An exposed leucine, lying on a helix of the DNA/RNA-binding protein Alba from TACK group archaea, formed the center of the site addressed by an antibody Fv. A methionine and a phenylalanine extended it into a hydrophobic patch, flanked by lysines on one side and by a histidine and a glutamate on the other.

Target sequence: MSKETEIFVGKKPPMNYVLACLTAFHEGASEVVIKARGQSISKAVDVVEVIRRKFMPDAEIRKINIGTDEIPLKDGQGRRRASSISIKLGKVKKSKAK

Starting Fv: VH: EVQLVESGGGLVQPGGSLKLSCAASGFTTFLYEMNWVRQAPGKGLEWVARISNIYFGGDTYYADSVKDRFTISRDDSKNTAYLQMNNLKTEDTAVYYCARARNGVEYYIDYWGQGTLVTVSS VL: QTVVTQEPSLTVSPGGTVTLTCGSSTGALTDDDEINWVQQKPGQAPRGLIGSEFIRLSGTPARFSGSLLGGKAALTLSGVQPEDEAEYYCLLFTSSGNVFGGGTKLTVL

The two are predicted to dock like this:
Amino acid sequence: MSKETEIFVGKKPPMNYVLACLTAFHEGASEVVIKARGQSISKAVDVVEVIRRKFMPDAEIRKINIGTDEIPLKDGQGRRRASSISIKLGKVKKSKAK
Amino acid sequence: EVQLVESGGGLVQPGGSLKLSCAASGFTTFLYEMNWVRQAPGKGLEWVARISNIYFGGDTYYADSVKDRFTISRDDSKNTAYLQMNNLKTEDTAVYYCARARNGVEYYIDYWGQGTLVTVSS
Amino acid sequence: QTVVTQEPSLTVSPGGTVTLTCGSSTGALTDDDEINWVQQKPGQAPRGLIGSEFIRLSGTPARFSGSLLGGKAALTLSGVQPEDEAEYYCLLFTSSGNVFGGGTKLTVL
Repeated sequence: MSKETEIFVGKKPPMNYVLACLTAFHEGASEVVIKARGQSISKAVDVVEVIRRKFMPDAEIRKINIGTDEIPLKDGQGRRRASSISIKLGKVKKSKAK
Repeated sequence: EVQLVESGGGLVQPGGSLKLSCAASGFTTFLYEMNWVRQAPGKGLEWVARISNIYFGGDTYYADSVKDRFTISRDDSKNTAYLQMNNLKTEDTAVYYCARARNGVEYYIDYWGQGTLVTVSS
Repeated sequence: QTVVTQEPSLTVSPGGTVTLTCGSSTGALTDDDEINWVQQKPGQAPRGLIGSEFIRLSGTPARFSGSLLGGKAALTLSGVQPEDEAEYYCLLFTSSGNVFGGGTKLTVL
């Protein structure tokens, strides 16, 4: 059974989210799901690419989902829509490195 | 299991020096921020110093009360953090705790050691 | 320099509800501020309870909850148990260092 951790990308610098993902893998997660909405979607892609290119070059993108989320307004009156992304990143076993 | 074990405490005269060690096990330190927190007898917690992980530059931060006298450092190859304490004063008498923090999505200190006693007395 | 202020002591009956507060000398706390809550029982090392964004840390009972209340951080204990008798510290993470409050001694009577 895979151990899965979700990371929601927000307003912090990309390296905070990169570090969160690396820490999850270090602590035994087999998969990390990187999620973002709206303007944070570009940052989420950046986070995944920094992980794969700089830290875990053999990590696999296992699934990408895009969609629309409905989010309650701050005042509780109504909802807004935001684009969303979910990127599932998986750790590859070293026996494949051959 | 995550553990932090402090060592190097003891009795020292004012003006003296001590070096504390915090040996970590059950995790590798290079991803984490390491903190020293002290507690004088009968008093509350006082933050002393922190050192960020190498991906945040390993930057060091100090409480004003210890700045220029104390130096926090880390050796991730030994899974250990250190606190060099120079020019010790009687008000530095305390139990010194090592603590691990995450500084990713949310900031929090999640594991603490049992502490090591430093007594500064003539 | 930043001072973090907490009630020195509070008393609650078993099963009751109590709210501890944490204020900053630099102004009202907002959801951008990173606040931790730390528990210390007599004779023991401190233990993390609540992290930033009010995340309950591993092993923190559900009766503990963090919130932002009137420009202060708040720790609410609902259904207080005798073992909750402890000292509770608020910690503010800042760009120049961390700051503990003076701690609140919670007595369960």

Binder residues are marked HC (heavy chain) or LC (light chain) and numbered sequentially along each chain. Every structure described here, and every gain, loss or lack of change, was computed rather than measured.

In the starting model, HC Leu31, HC Asn53 and HC Phe56 surrounded that central leucine, target Leu19. HC Arg100 and HC Arg102 formed salt bridges with target Glu27, while LC Asp32 and LC Glu34 paired with target Lys11 and Lys12, respectively. Each mutant was compared with the parent sequence, meaning the best design up to that point.

## Mutant 1: HC 100 and 104

Changing HC arginine 100 to lysine and HC glycine 104 to alanine appeared to impair predicted binding. In the parent sequence, these CDR-H3 residues supplied a salt bridge to target Glu27 and backbone hydrogen bonds to target Lys12 and Asn16, respectively. The mutant could not be placed reliably on the target. Lysine's shorter reach or crowding by alanine's methyl group may have been responsible, and neither mutation was kept.

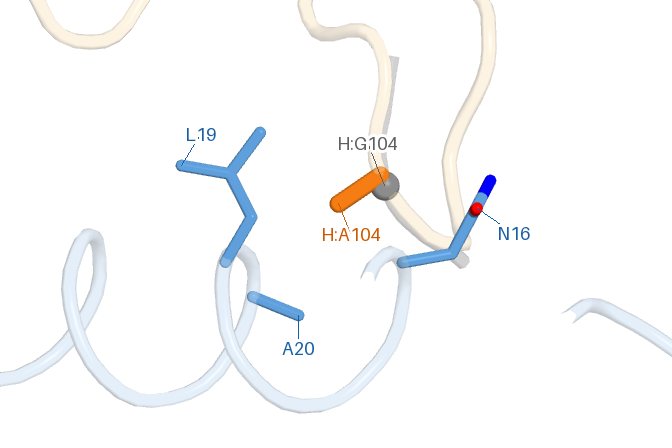
HC glycine 104 to alanine beside target Asn16, Leu19 and Ala20, with the old residue gray, the new one orange and the target residues blue. Throughout, dashed lines are the polar contacts of just the one model drawn; a bond that most other predictions lack is treated as absent in the text.

## Mutant 2: HC 28 and 103

After mutation of HC threonine 28 to serine and HC asparagine 103 to methionine, the binder was expected to bind much as before. The serine, in CDR-H1, retained only the backbone hydrogen bond to target His26. The methionine rested against target Leu19, which the asparagine had merely grazed, and HC Arg102 gained packing with target Thr23. Losses and gains may have canceled, and the parent sequence stood.

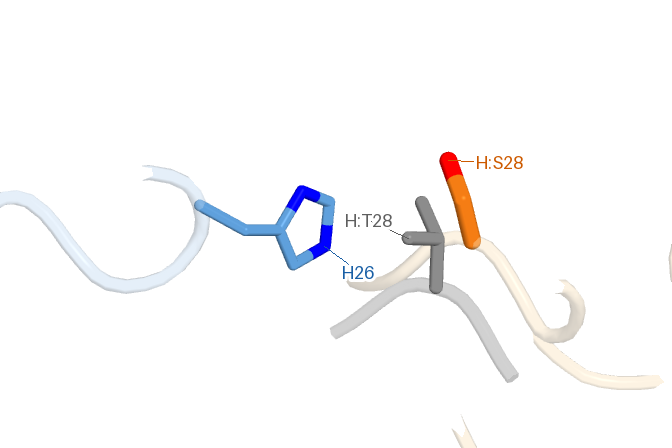
HC threonine 28 to serine beside target His26.

## Mutant 3: HC 55 and 106

With HC tyrosine 55 changed to isoleucine and HC glutamate 106 to aspartate, affinity was predicted to rise sharply. The CDR-H2 tyrosine had packed against target Met15 and Phe55, whereas isoleucine engaged only the latter. Either acid at HC 106 just brushed target Lys12, and HC Gly104 lost its hydrogen bond to that lysine. A compact aliphatic group may have suited the hydrophobic patch, but the contacts did not explain so large a gain. Both mutations entered the parent sequence.

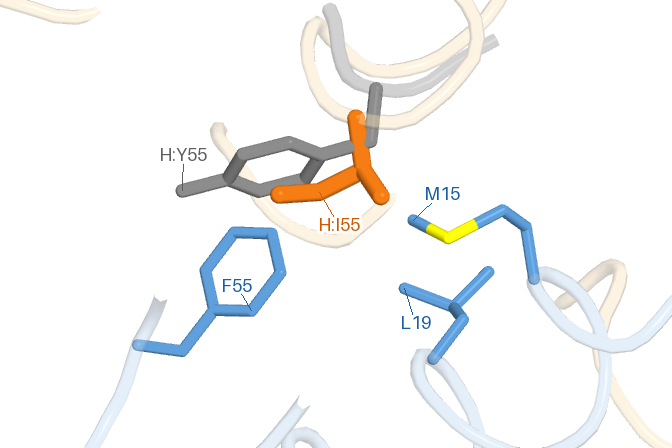
HC tyrosine 55 to isoleucine beside target Met15, Leu19 and Phe55.

## Mutant 4: HC 102 and 106

The computed effect of HC arginine 102 to serine with HC aspartate 106 to serine was neutral. HC Ser102 gave up the salt bridge to target Glu27 without finding another partner, and HC Ser106 remained at the fringe of target Lys12. Exposed ion pairs often contribute little because water competes for both charges, which may have applied here. The mutant was set aside.

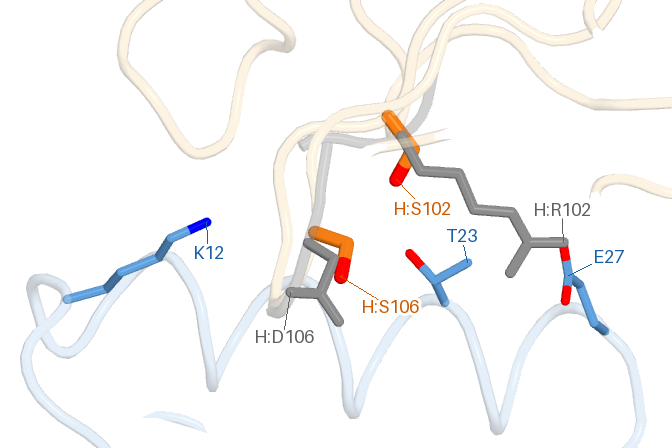
HC arginine 102 to serine and HC aspartate 106 to serine, with target Lys12, Thr23 and Glu27.

## Mutant 5: HC 32 and 102

Mutating HC tyrosine 32 to serine and HC arginine 102 to asparagine appeared to weaken modelled binding. The CDR-H1 tyrosine had lain against target Thr23 and hydrogen-bonded to target Glu27, but serine made no lasting contact. The asparagine traded the salt bridge for a glancing approach to target Thr23. Since the arginine had been dispensable in mutant 4, the cost plausibly came from the small serine or from releasing target Glu27 at both positions together. Neither mutation was retained.

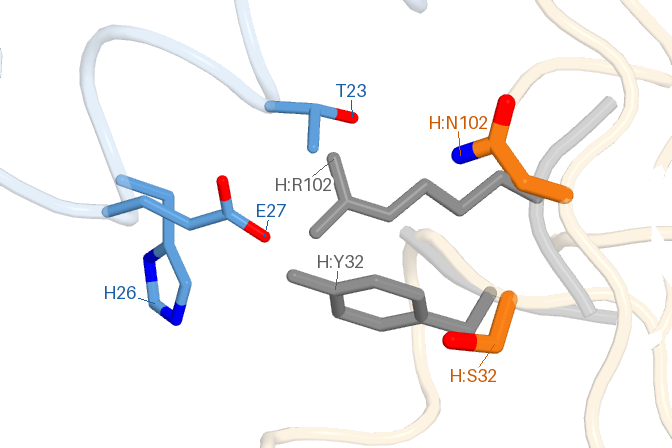
HC tyrosine 32 to serine and HC arginine 102 to asparagine, with target Thr23, His26 and Glu27.

## Mutant 6: HC 32 and 106

After HC tyrosine 32 to leucine and HC aspartate 106 to serine, predicted binding remained about the same. Leucine also lost the tyrosine's contacts, while HC Ser106 still skimmed target Lys12. Elsewhere, HC Phe30 settled against target His26, and HC Asn103 exchanged its backbone hydrogen bond to target Asn16 for a side-chain one. The tyrosine thus seemed replaceable, at least with HC Arg102 present. The parent sequence was unchanged.

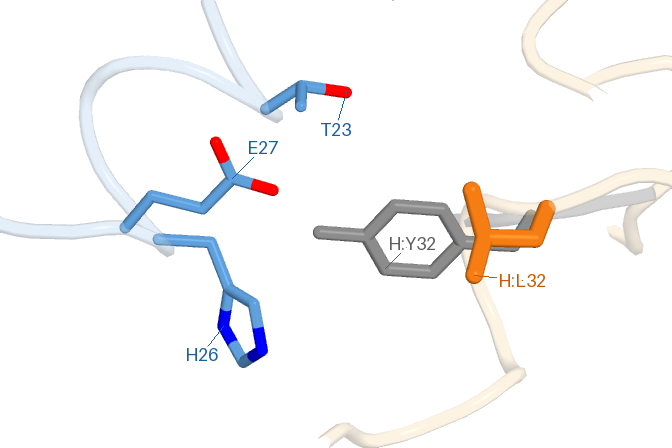
HC tyrosine 32 to leucine beside target Thr23, His26 and Glu27.

## Mutant 7: HC 56 and 103

With HC phenylalanine 56 changed to tryptophan and HC asparagine 103 to aspartate, affinity was predicted to fall steeply. The phenylalanine had covered target Met15, Asn16 and Leu19, and the asparagine had made a backbone hydrogen bond to target Asn16. No dependable complex emerged for the mutant, which was discarded. An oversized ring or a new charge beside the hydrophobic patch could each have been the cause.

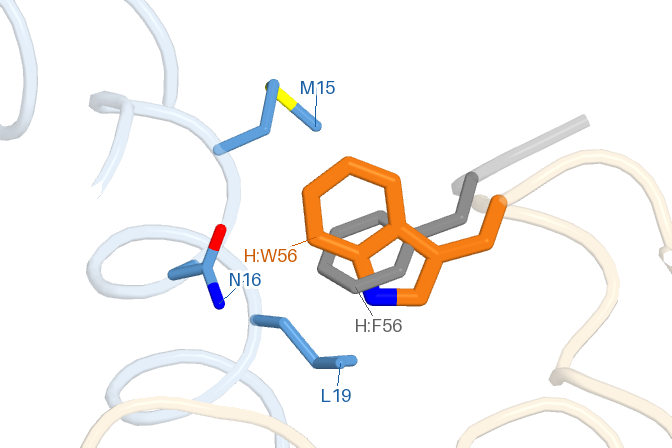
HC phenylalanine 56 to tryptophan beside target Met15, Asn16 and Leu19.

## Mutant 8: HC 31 and 103

HC leucine 31 to isoleucine with HC asparagine 103 to proline was computed to be highly unfavorable. The leucine had spanned target Leu19, Leu22, Thr23 and His26 along the helix, and the asparagine had bonded to target Asn16. The mutant's binding geometry was uncertain. Isoleucine branches closer to the backbone and may have fitted poorly, while proline removes the backbone NH and could have distorted CDR-H3. Both were dropped.

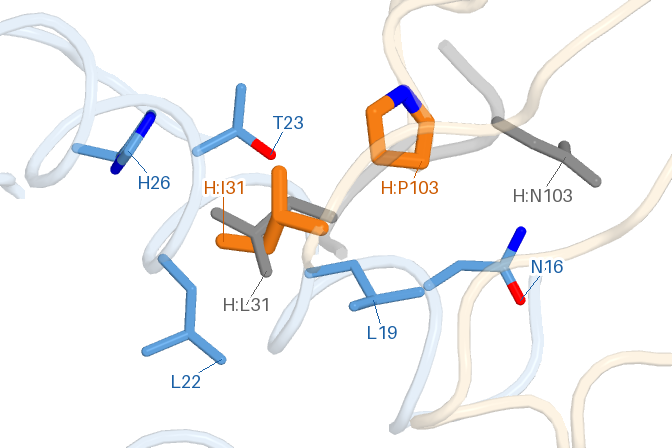
HC leucine 31 to isoleucine and HC asparagine 103 to proline, with target Asn16, Leu19, Leu22, Thr23 and His26.

## Mutant 9: HC 53 and 56

Changing HC asparagine 53 to isoleucine and HC phenylalanine 56 to histidine appeared to impair predicted binding severely. Isoleucine preserved the contact with target Leu19. Histidine still met target Met15 and Leu19 but no longer Asn16, and HC Leu31 lost its hold on target Leu19. A smaller, more polar ring or a newly branched neighbor may have disturbed the cluster around the central leucine. The parent sequence was kept.

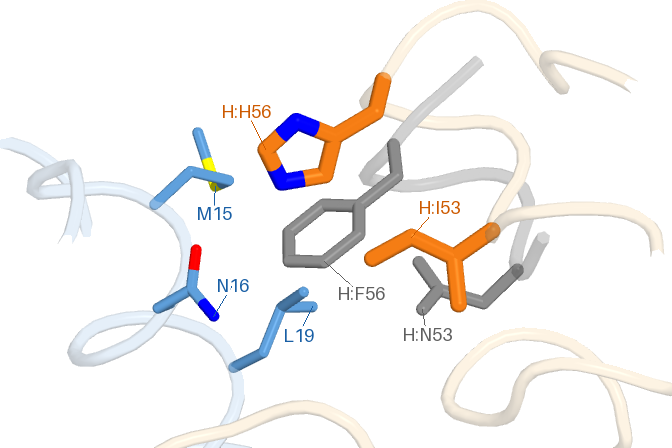
HC phenylalanine 56 to histidine and HC asparagine 53 to isoleucine, with target Met15, Asn16 and Leu19.

## Mutant 10: HC 104 and LC 32

After HC glycine 104 to valine and LC aspartate 32 to glutamine, the binder was expected to bind far more loosely. The glycine backbone had bonded to target Asn16, and the CDR-L1 aspartate had paired with target Lys11. As in mutant 1, no reliable placement was found, suggesting little room for a side chain at HC 104, although the lost charge could also have mattered. Neither mutation went forward.

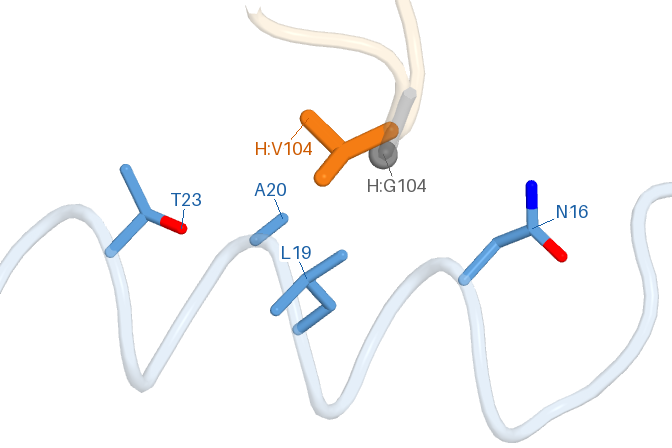
HC glycine 104 to valine beside target Asn16, Leu19, Ala20 and Thr23.

## Mutant 11: HC 28 and 32

With HC threonine 28 changed to serine and HC tyrosine 32 to phenylalanine, affinity was predicted to rise. In this parent sequence the threonine offered target His26 only a backbone hydrogen bond. Serine both hydrogen-bonded to the histidine and packed against it, and HC Phe30 joined the packing. HC Phe32, lacking the hydroxyl, only grazed target Thr23 and Glu27.

Closer engagement of target His26 may have outweighed those losses. However, the same serine had made no such contacts in mutant 2, so the gain could be assigned only to the pair. Both joined the parent sequence.

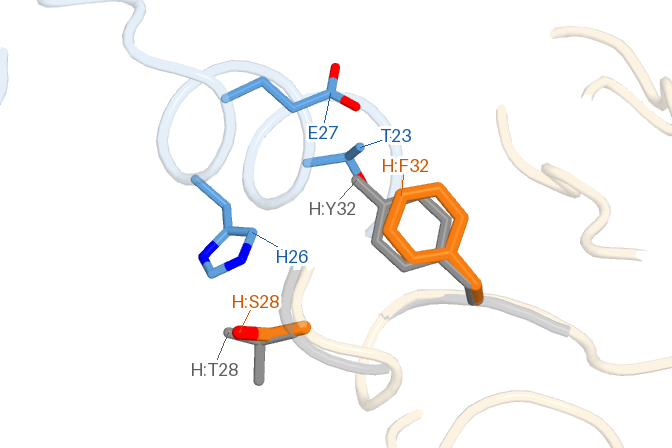
HC tyrosine 32 to phenylalanine and HC threonine 28 to serine, with target Thr23, His26 and Glu27.

## Mutant 12: HC 31 and LC 32

HC leucine 31 to asparagine with LC aspartate 32 to glycine was strongly unfavorable in the predictions. The first put a polar amide where leucine had lain along target Leu19, Leu22, Thr23 and His26, and the second removed the salt-bridge partner of target Lys11. Either loss might explain why no convincing complex was obtained. The mutant was discarded.

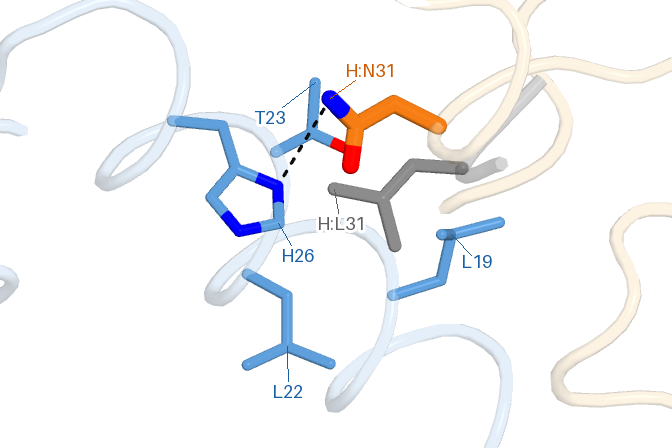
HC leucine 31 to asparagine beside target Leu19, Leu22, Thr23 and His26.

## Mutant 13: HC 105 and 106

Mutating HC valine 105 to proline and HC aspartate 106 to lysine appeared to have little effect on modelled binding. Proline, similar in size to valine, kept the backbone hydrogen bond to target Lys12 and the packing with target Tyr17, and also reached target Ala20. HC Gly104 regained its bond to target Lys12. HC 106 stayed in marginal contact with that lysine, perhaps explaining why charge reversal was tolerated. The parent sequence stood.

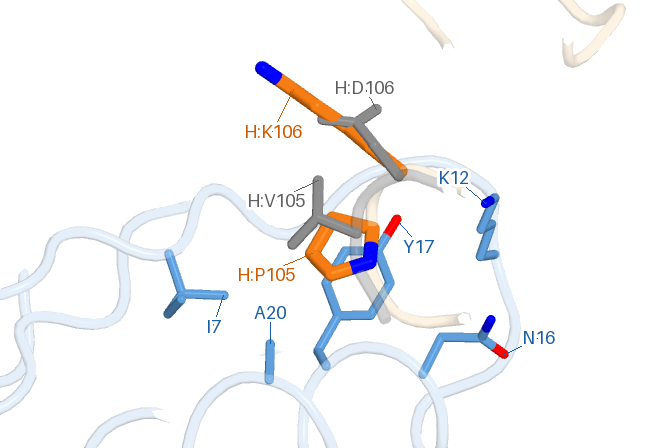
HC valine 105 to proline and HC aspartate 106 to lysine, with target Ile7, Lys12, Asn16, Tyr17 and Ala20.

## Mutant 14: HC 103 and 108

After HC asparagine 103 to histidine and HC tyrosine 108 to valine, the binder was expected to bind more loosely. Histidine lost the backbone hydrogen bond to target Asn16 and only brushed that residue and target Leu19. Neither residue at HC 108 engaged the target steadily. HC Ser28 also lost its hydrogen bond and packing with target His26, suggesting a shift that spread beyond CDR-H3. Neither mutation was kept.

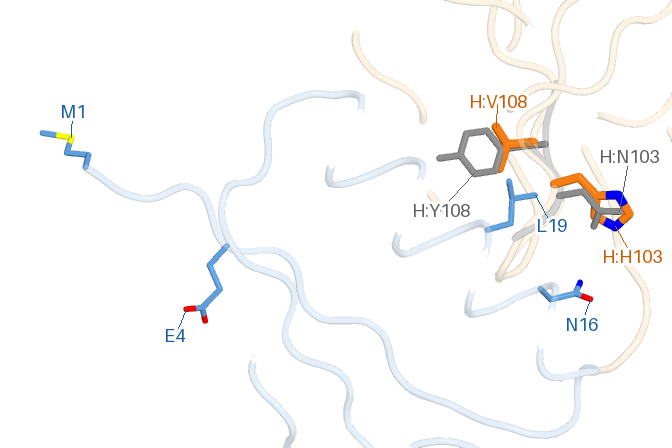
HC asparagine 103 to histidine and HC tyrosine 108 to valine, with target Met1, Glu4, Asn16 and Leu19.

## Mutant 15: HC 56 and 105

With HC phenylalanine 56 changed to tryptophan and HC valine 105 to tryptophan, affinity was predicted to drop greatly. The original residues had fitted against target Met15, Asn16 and Leu19, and against target Lys12 and Tyr17, respectively. The mutant had no well-defined binding mode and was rejected. Excess bulk was a plausible cause, consistent with mutant 7, although neither tryptophan was tested alone.

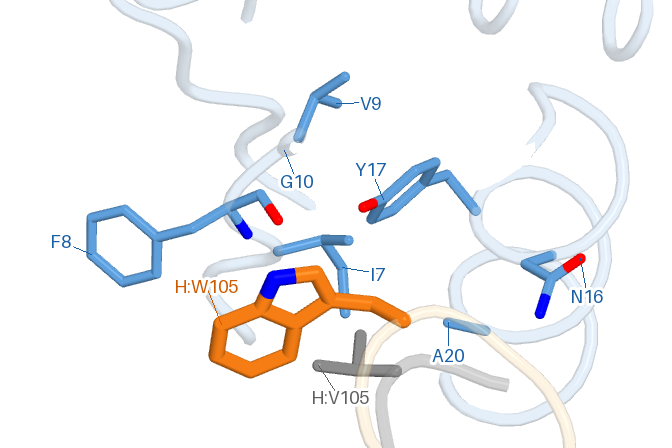
HC valine 105 to tryptophan among target residues including Ile7, Asn16, Tyr17 and Ala20.

## Mutant 16: HC 55 and 103

HC isoleucine 55 to tyrosine with HC asparagine 103 to lysine was computed to be very unfavorable. The isoleucine by now contacted target Met15, Leu19 and Phe55, whereas the restored tyrosine missed the leucine, as did HC Asn53. Lysine lost the bond to target Asn16 and scarcely reached target Leu19. The result agreed with mutant 3 in suggesting a preference for isoleucine, though the added charge may have contributed. The parent sequence was retained.

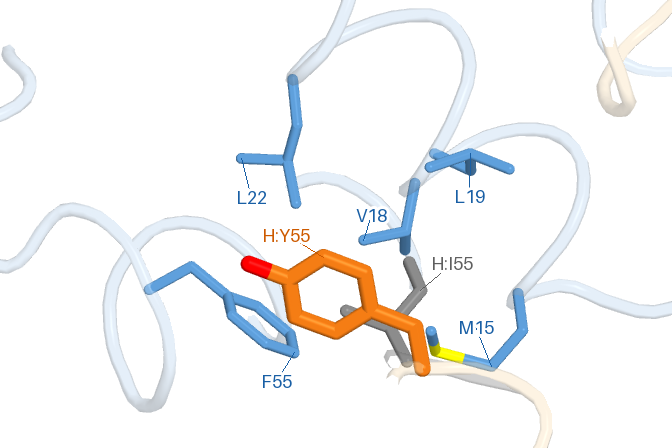
HC isoleucine 55 to tyrosine beside target Met15, Val18, Leu19, Leu22 and Phe55.

## The resulting design

Mutant 11 was the best overall, carrying HC threonine 28 to serine, HC tyrosine 32 to phenylalanine, HC tyrosine 55 to isoleucine and HC glutamate 106 to aspartate. It was predicted to be far better than the starting Fv, with moderate confidence in its modelled interface.

Final Fv: VH: EVQLVESGGGLVQPGGSLKLSCAASGFSTFLFEMNWVRQAPGKGLEWVARISNIIFGGDTYYADSVKDRFTISRDDSKNTAYLQMNNLKTEDTAVYYCARARNGVDYYIDYWGQGTLVTVSS VL: QTVVTQEPSLTVSPGGTVTLTCGSSTGALTDDDEINWVQQKPGQAPRGLIGSEFIRLSGTPARFSGSLLGGKAALTLSGVQPEDEAEYYCLLFTSSGNVFGGGTKLTVL

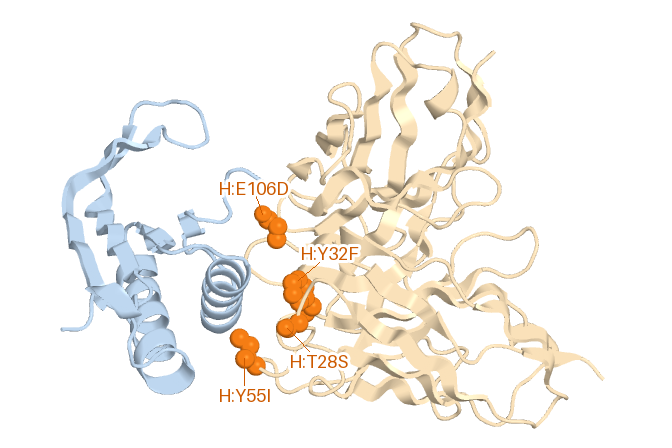
The whole final complex, with the target pale blue, the binder pale orange and the side chains that differ from the start as orange spheres.

The predictions favored closely fitted hydrophobic side chains around target Leu19: leucine at HC 31, isoleucine at HC 55 and phenylalanine at HC 56, supported by HC Asn53. Along target Lys12, Asn16 and Tyr17, they favored a CDR-H3 that preserved its backbone hydrogen bonds, with asparagine at HC 103, glycine at HC 104 and a compact valine or proline at HC 105. At the edges, the preferred design set HC Ser28 and HC Phe30 against target His26, with phenylalanine at HC 32, and kept acids at LC 32 and LC 34 opposite the target lysines. HC 106 tolerated either charge, and the HC Arg102 salt bridge was dispensable while HC Tyr32 remained.

Because mutations came in pairs, individual liabilities remained inferences. The predictions disfavored designs with tryptophan or histidine at HC 56, tryptophan at HC 105, isoleucine or asparagine at HC 31, or a side chain at HC 104. They also disfavored those that placed a charge, histidine or proline at HC 103, removed the acid at LC 32, or released target Glu27 from HC 32 and HC 102 together.